# Shaping a minibinder for a phage distal tail protein

How can one small protein satisfy exposed backbone, oily side chains and scattered charges all at once? This site, on a distal tail protein from an unclassified Caudoviricetes phage, presents all three: a strand edge that offers hydrogen bonds, a nonpolar surface of aromatic rings and prolines, and charged groups around them.

The target sequence, possibly one domain of the protein: MKVTEPTDTINATAGATFAYNGEARLVHNAETIIDYTGWGIACHIRDHRGKLLSEVTCAWLDATRGLFTLTVAKADTVAWQPGRYYTDIQFTTPDGSVSVNTPPTTVIVRAGITHDV

The starting binder, 88 residues long: MTAKEKALKLMRHSRKNIPDDPEFDKEIAEIENMSDEEFERVYGEIWGGMAEEYEIIKNEDGSITFRLQIDPNDPDLYLEVTLTEVRQ

Computed backbone of the complex, before any changes:
Amino acid sequence: MKVTEPTDTINATAGATFAYNGEARLVHNAETIIDYTGWGIACHIRDHRGKLLSEVTCAWLDATRGLFTLTVAKADTVAWQPGRYYTDIQFTTPDGSVSVNTPPTTVIVRAGITHDV
Amino acid sequence: MTAKEKALKLMRHSRKNIPDDPEFDKEIAEIENMSDEEFERVYGEIWGGMAEEYEIIKNEDGSITFRLQIDPNDPDLYLEVTLTEVRQ
Repeated sequence: MKVTEPTDTINATAGATFAYNGEARLVHNAETIIDYTGWGIACHIRDHRGKLLSEVTCAWLDATRGLFTLTVAKADTVAWQPGRYYTDIQFTTPDGSVSVNTPPTTVIVRAGITHDV
Repeated sequence: MTAKEKALKLMRHSRKNIPDDPEFDKEIAEIENMSDEEFERVYGEIWGGMAEEYEIIKNEDGSITFRLQIDPNDPDLYLEVTLTEVRQ
């Protein structure tokens, strides 16, 4: 296992949009394979005992370039209880034979200060 | 490394970015005192599924890159995933 930089904590606010842009690159022998059509992406946010806070919407923006998005709409995050959670991303090959997960990342959810938005 | 040892390493890195969090300190200490069997039972949902071999790279622009082993028999095959927060 190699960690070249401390894993950052994701900070989130209940009632705000949770959003990331992603780029996947499959590399073999230093060559990039650029078409990810048929790959699956899943992302959950859970507490330390595994209770689901949210399923993150995962969508390929352009699978021929490996571009994807992760989102939870503000209408769903408004219900998030403040606290510490974990998230990861699971990628699955098109034939379903291989899945790989990122290491869990800590998500700190806090209440919003501004109301009525 | 065992799953517990991997989890503790990552949690300690995350803790550095969270000032004054005694609940997080308590959780780390509880895990430090668990057997591997108890850790798997309590925390396996969160920590049991990650890739066996990986790298985490913090990029200068604030994005994060994961390099994930796909095939244990082919170390030159990996998935690289870069995430950038959508802010502003």

All structures and binding changes here are computational predictions, and none has been confirmed by measurement. Each mutant is made from the current lead, initially the starting binder, and compared with it. Replacements are always in the binder.

## 1. V86→L

Is V86→L predicted to be deleterious to binding of the target?

Result: Yes, severely. In the loop after strand 3, leucine keeps valine's backbone hydrogen bond to target A19 and its packing against A19 and Y20, and also reaches N21. Elsewhere, binder A51 loses its backbone bond to target N101. These small shifts do not readily explain so large a drop.

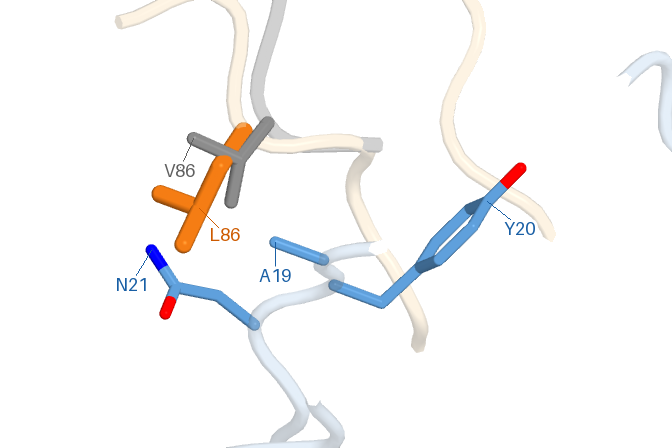
V86→L beside target A19, Y20 and N21, with the old side chain gray, the new one orange and target residues blue. In every panel, a dashed line is a polar contact in that particular model; a bond that most other predictions lack is treated as absent in the text.

## 2. E53→Q

Pick the right word for the E53→Q mutant's predicted binding: stronger or weaker?

Result: Weaker. This strand 1 glutamate only grazes target M1, and glutamine makes no lasting contact. Binder E45 and I46 also lose their salt bridge and packing, respectively, with target R46, so the negative charge at 53 may help indirectly.

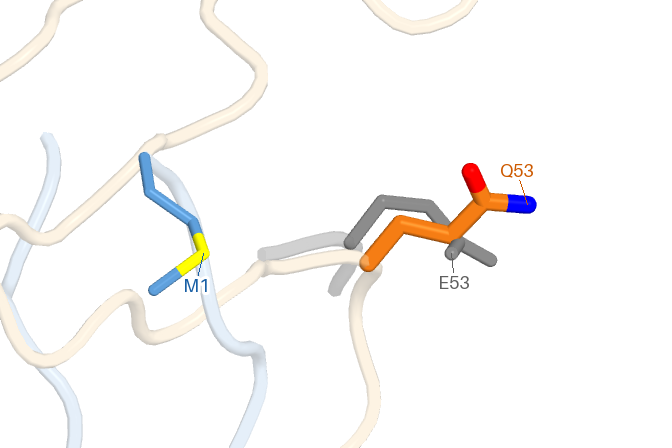
E53→Q near target M1.

## 3. K6→R/A51→P/Y54→F

Is K6→R/A51→P/Y54→F a gain, a loss or neutral for modelled binding?

Result: Gain, and this mutant becomes the current lead. In strand 1, F54 keeps tyrosine's packing against target M1 and P103 and adds a backbone hydrogen bond to target K2. Loop residue P51, which has no amide hydrogen, trades a backbone bond with target N101 for packing against P103. In helix 1, R6 brushes target M1, where lysine had no stable contact. Binder E55 also gains a salt bridge to target K2. A closer hold on the target's N-terminus may be responsible, but no single replacement can be credited.

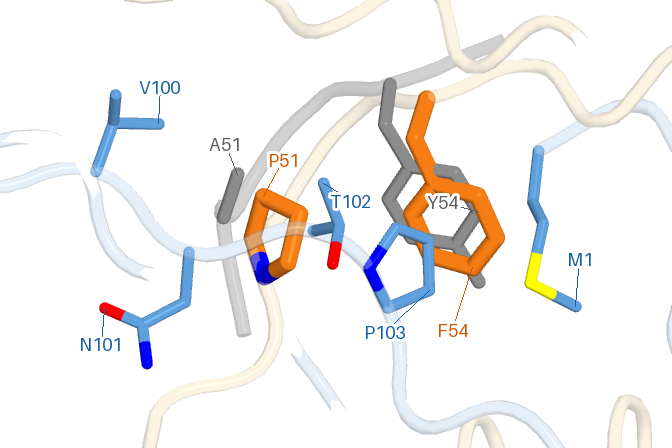
Y54→F and A51→P with target M1, N101 and P103.

## 4. D20→N

Is D20→N expected to harm binding?

Result: No, it is about neutral. Neither the acid nor the amide keeps up any contact with the target from this loop position, and the current lead retains D20.

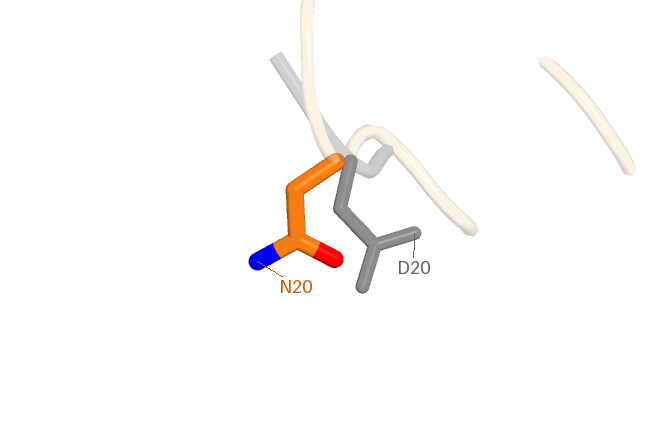
D20→N, with no target residue near enough to draw.

## 5. E45→W

Which word fits the computed binding of E45→W: stronger or weaker?

Result: Much weaker. In helix 3, glutamate forms a salt bridge with target R46 and lies against G50. Tryptophan gives up the bridge, spreads across target R46 through G50 and hydrogen-bonds to the H48 backbone. Binder I46 loses target R46, and helix 1 loses contacts with target M1 and V3. The bulky ring may gain its contacts at the expense of the wider fit.

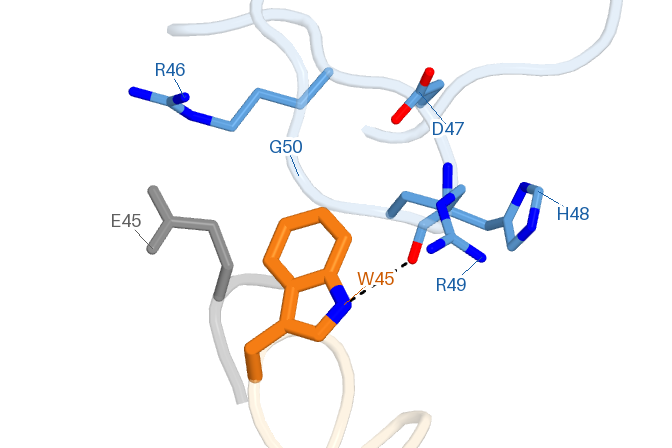
E45→W with target R46, D47, H48, R49 and G50.

## 6. K16→H/F66→Q/E85→W

How would you label K16→H/F66→Q/E85→W for predicted binding: gain, loss or neutral?

Result: A large loss. In helix 1, H16 loses lysine's salt bridge to target E5. In strand 2, polar Q66 keeps target P103 but lets go of T102. In strand 3, W85 adds target I10 to the existing Y20 contact. The lost charge pair and aromatic packing are plausible causes, though the three effects cannot be separated.

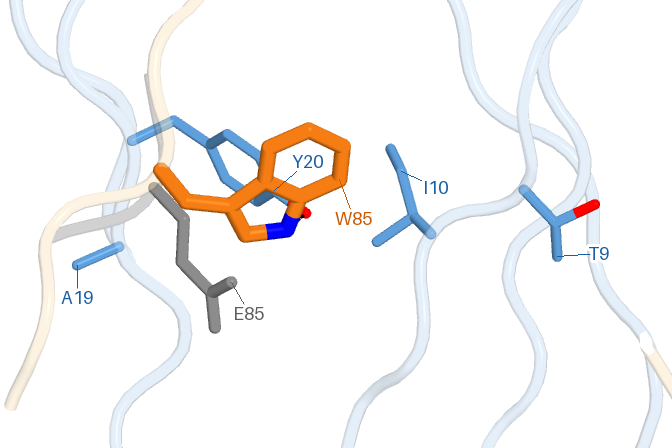
E85→W with target T9, I10, A19 and Y20.

## 7. H13→N

Is H13→N deleterious to modelled binding?

Result: No, it is advantageous and joins the current lead. Histidine in helix 1 rests against target V3, whereas asparagine lightly skims target V3 through T7. Binder L10 picks up target V3, while binder P51 loses target P103. A smaller polar side chain may sit more comfortably beside this stretch of loop.

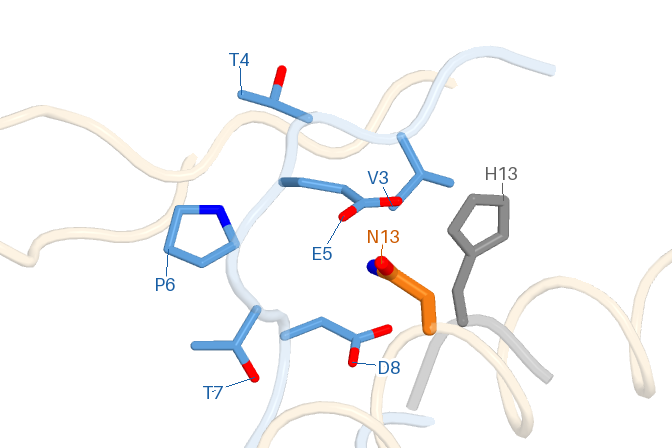
H13→N alongside target V3 through D8.

## 8. R6→G/N13→L/E27→D

Stronger or weaker: which describes the expected binding of R6→G/N13→L/E27→D?

Result: Far weaker. Glycine removes arginine's packing against target M1 and may loosen helix 1, while L13 swaps light contacts for packing against target T7. In helix 2, the shorter D27 stays against target H48 but switches its salt bridge from target R84 to R49. Any of the three could contribute.

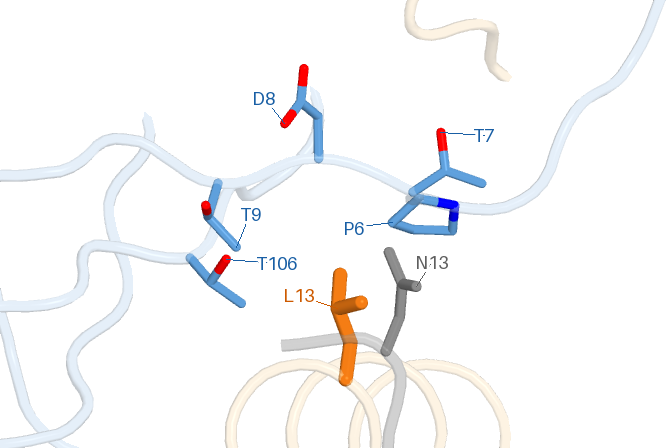
N13→L near target P6, T7 and D8, with the old binder laid onto the new pose.

## 9. G44→A

Does G44→A count as gain, loss or neutral in computed binding?

Result: Gain, and A44 is carried forward. Neither residue engages the target from this spot in helix 3. Neighboring E45 gains packing against target R46, while binder V42 and Y43 lose target R49 and H48, respectively. The contacts give no clear explanation, but alanine favors helices more than glycine does and may steady this one.

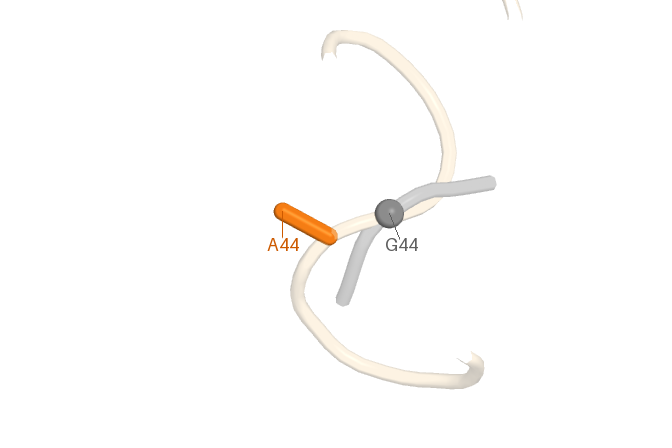
G44→A, with no target residue close enough to show.

## 10. V86→E

Is V86→E predicted to be deleterious to binding?

Result: No, it is neutral, and the current lead keeps valine. Glutamate retains the backbone bond and packing with target A19 but drops Y20 and N21, suggesting that those two contacts are dispensable here. Why leucine fares so much worse remains unexplained.

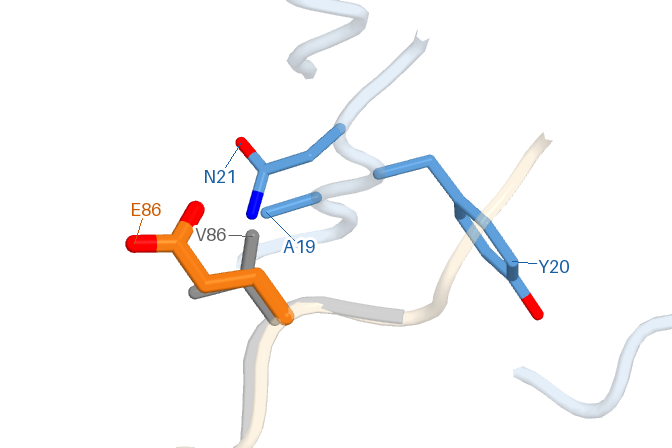
V86→E with target A19, Y20 and N21.

## 11. E53→D/I57→Y/E85→K

Pick the word for the modelled binding of E53→D/I57→Y/E85→K: stronger or weaker?

Result: Neither; it is about equal, and none is kept. D53 preserves the negative charge and turns a glancing contact with target M1 into a hydrogen bond to its backbone. Also in strand 1, Y57 only grazes target T4, as isoleucine does. K85 stays against target Y20 and bonds to the backbone of target N11. Together, the added hydrogen bonds bring no evident benefit.

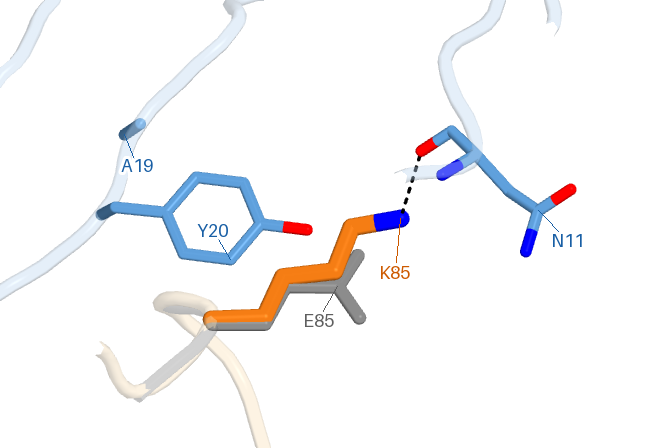
E85→K with target N11, A19 and Y20.

## 12. F54→W/I70→N/V86→I

Gain, loss or neutral: what is the binding prediction for F54→W/I70→N/V86→I?

Result: A large loss. The bigger W54 keeps target P103 and reaches P6, but forfeits M1 and the backbone bond to K2. Polar N70, in a loop, loses isoleucine's nonpolar contact with target V100. I86 reproduces valine's contacts. Positions 54 and 70 look suspect, yet V86→L shows that preserved contacts cannot clear position 86.

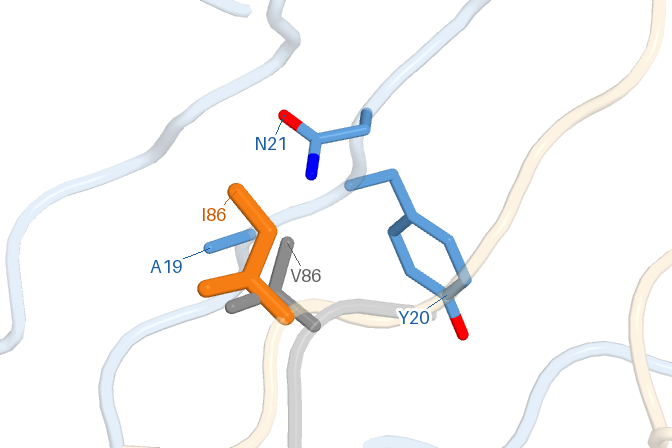
V86→I with target A19, Y20 and N21.

## 13. F66→V

Is F66→V deleterious to computed binding?

Result: Yes, deleterious. Phenylalanine spans target T102 and P103 from strand 2, whereas valine reaches only P103, as glutamine does in mutant 6. Nonpolar character alone seems insufficient, and the ring's reach probably matters.

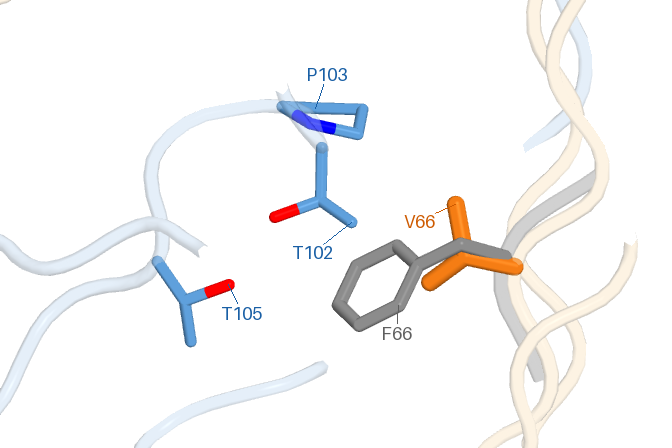
F66→V with target T102, P103 and T105.

## 14. W47→L/I56→V/T84→S

Is the predicted binding of W47→L/I56→V/T84→S stronger or weaker?

Result: Much weaker. In helix 3, L47 keeps target P104 but loses tryptophan's contact with target Y86. In strand 1, V56 loses isoleucine's packing against target P103 and its backbone bonds to target K2 and T4. In strand 3, S84 preserves the backbone bond to target N21. Thinner packing and broken strand pairing are likely causes, although no replacement is tested alone.

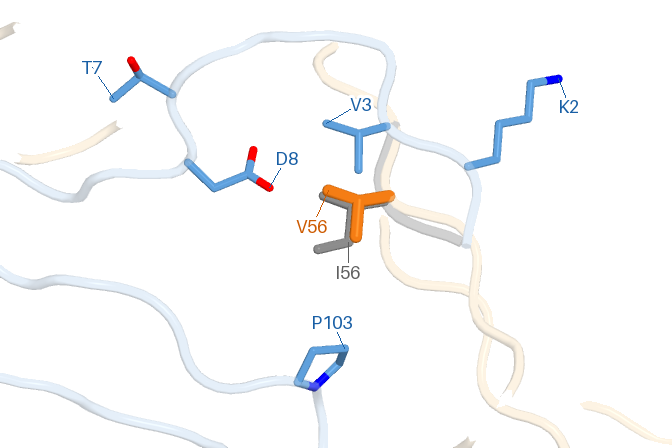
I56→V with target K2, V3, D8 and P103.

## 15. G49→T

Which label suits the expected binding of G49→T: gain, loss or neutral?

Result: Neutral, so glycine stays. Threonine turns a faint contact with target N101 into packing and a hydrogen bond. The cost of taking polar groups out of water, or of fitting a branched residue into this loop, may offset them.

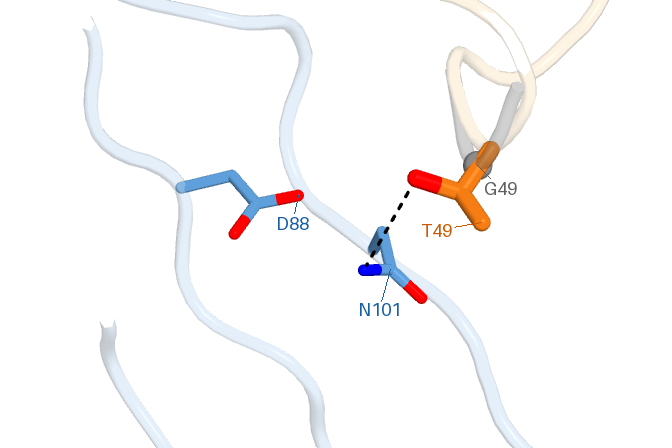
G49→T with target D88 and N101.

## 16. L83→Y

Is L83→Y predicted to impair binding?

Result: No, it is neutral, and leucine remains. From strand 3, leucine lies against target F68 and I89. Tyrosine keeps I89 and exchanges F68 for target I10 and Y20. This largely nonpolar patch appears to accommodate either side chain.

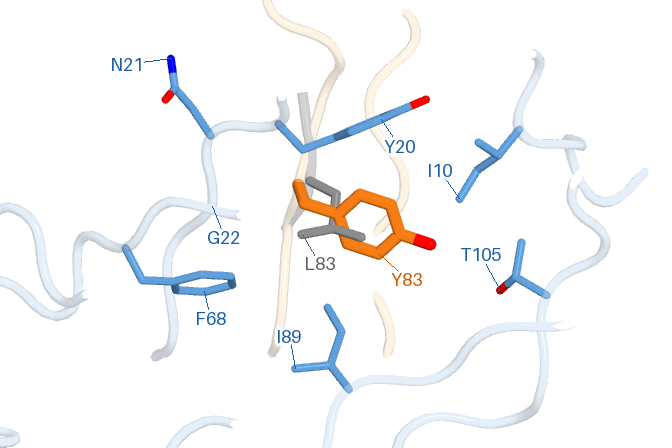
L83→Y among target I10, Y20, F68 and I89.

## 17. E45→N

Choose a word for the computed binding of E45→N: stronger or weaker?

Result: Neither; it is about equal, and E45 is retained. Asparagine loses the salt bridge to target R46 and only brushes R46 and G50. Binder K58 also loses its bridge to target D8. Neither pair seems essential, which points toward bulk as tryptophan's problem in mutant 5.

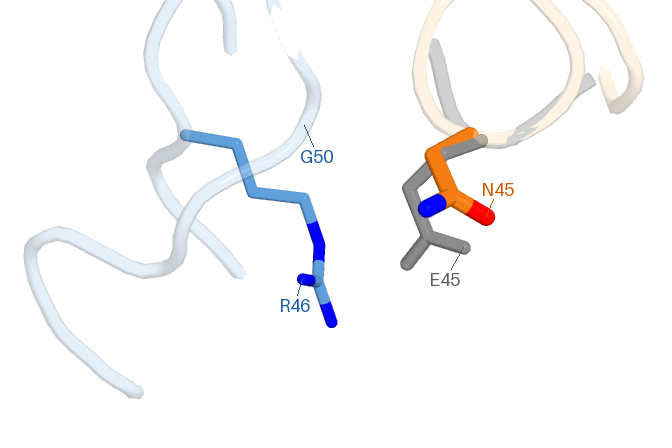
E45→N with target R46 and G50.

## 18. E45→Y/F54→G/E85→L

Would you label E45→Y/F54→G/E85→L a gain, a loss or neutral for modelled binding?

Result: A large loss. Y45 trades the salt bridge with target R46 for packing and a hydrogen bond at target R49. G54 loses phenylalanine's hold on target M1, K2 and P103, and L85 scarcely reaches target Y20. The binder shifts position, and helix 1 loses contacts with target M1 and E5. Removing one ring at 54 and adding another at 45 may both contribute.

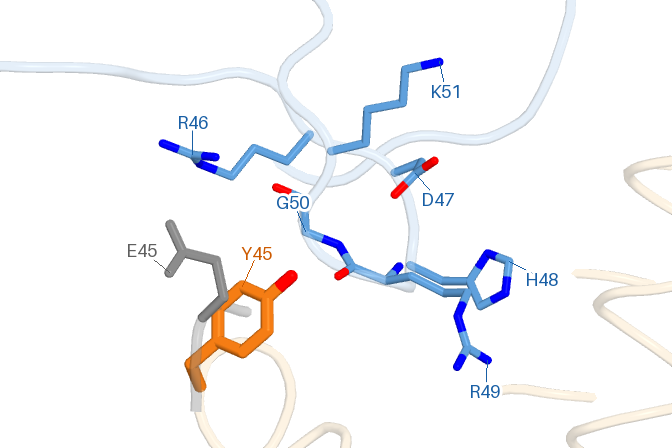
E45→Y alongside target R46 through K51.

## The resulting design

The best design is mutant 9, which carries K6→R/H13→N/G44→A/A51→P/Y54→F. It is predicted to bind far better than the starting binder, with a confidently modelled interface.

Its sequence: MTAKERALKLMRNSRKNIPDDPEFDKEIAEIENMSDEEFERVYAEIWGGMPEEFEIIKNEDGSITFRLQIDPNDPDLYLEVTLTEVRQ

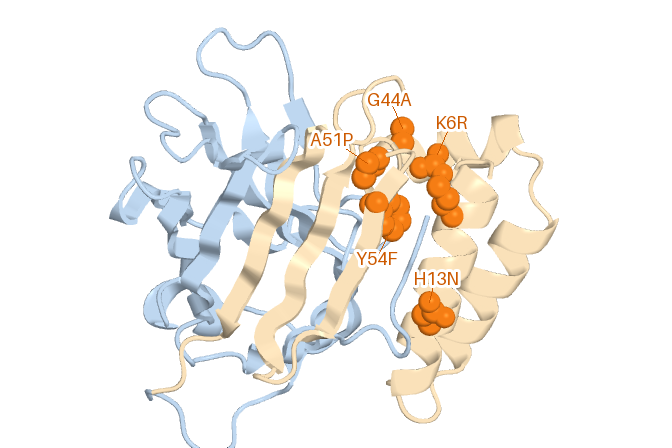
The whole final complex, with the target pale blue, the binder pale orange and side chains that differ from the start as orange spheres.

## What this target wants

The predictions favor backbone pairing along two stretches. Binder residues 76 to 86 run beside target N29 to A19, laying nonpolar L77, L79, V81 and L83 against target L26, F68, I89 and F91. Binder F54 and I56 pair with target K2 and T4.

They also favor substantial nonpolar side chains around the target's prolines: binder F54, I56 and F66 against target P103, and binder W47 against target P104 and Y86. Only F66 is tested alone. In the helices, a small polar asparagine is preferred to histidine at 13, and alanine to glycine at 44. Binder position 45 accepts glutamate or asparagine, 83 leucine or tyrosine, and 86 valine or glutamate, while 53 seems best left acidic.

The predictions argue against large rings at binder position 45, leucine at 86, glutamine at 53 and shrinking the side chains that cover the target's prolines. Extra contacts or hydrogen bonds alone do not promise stronger predicted binding.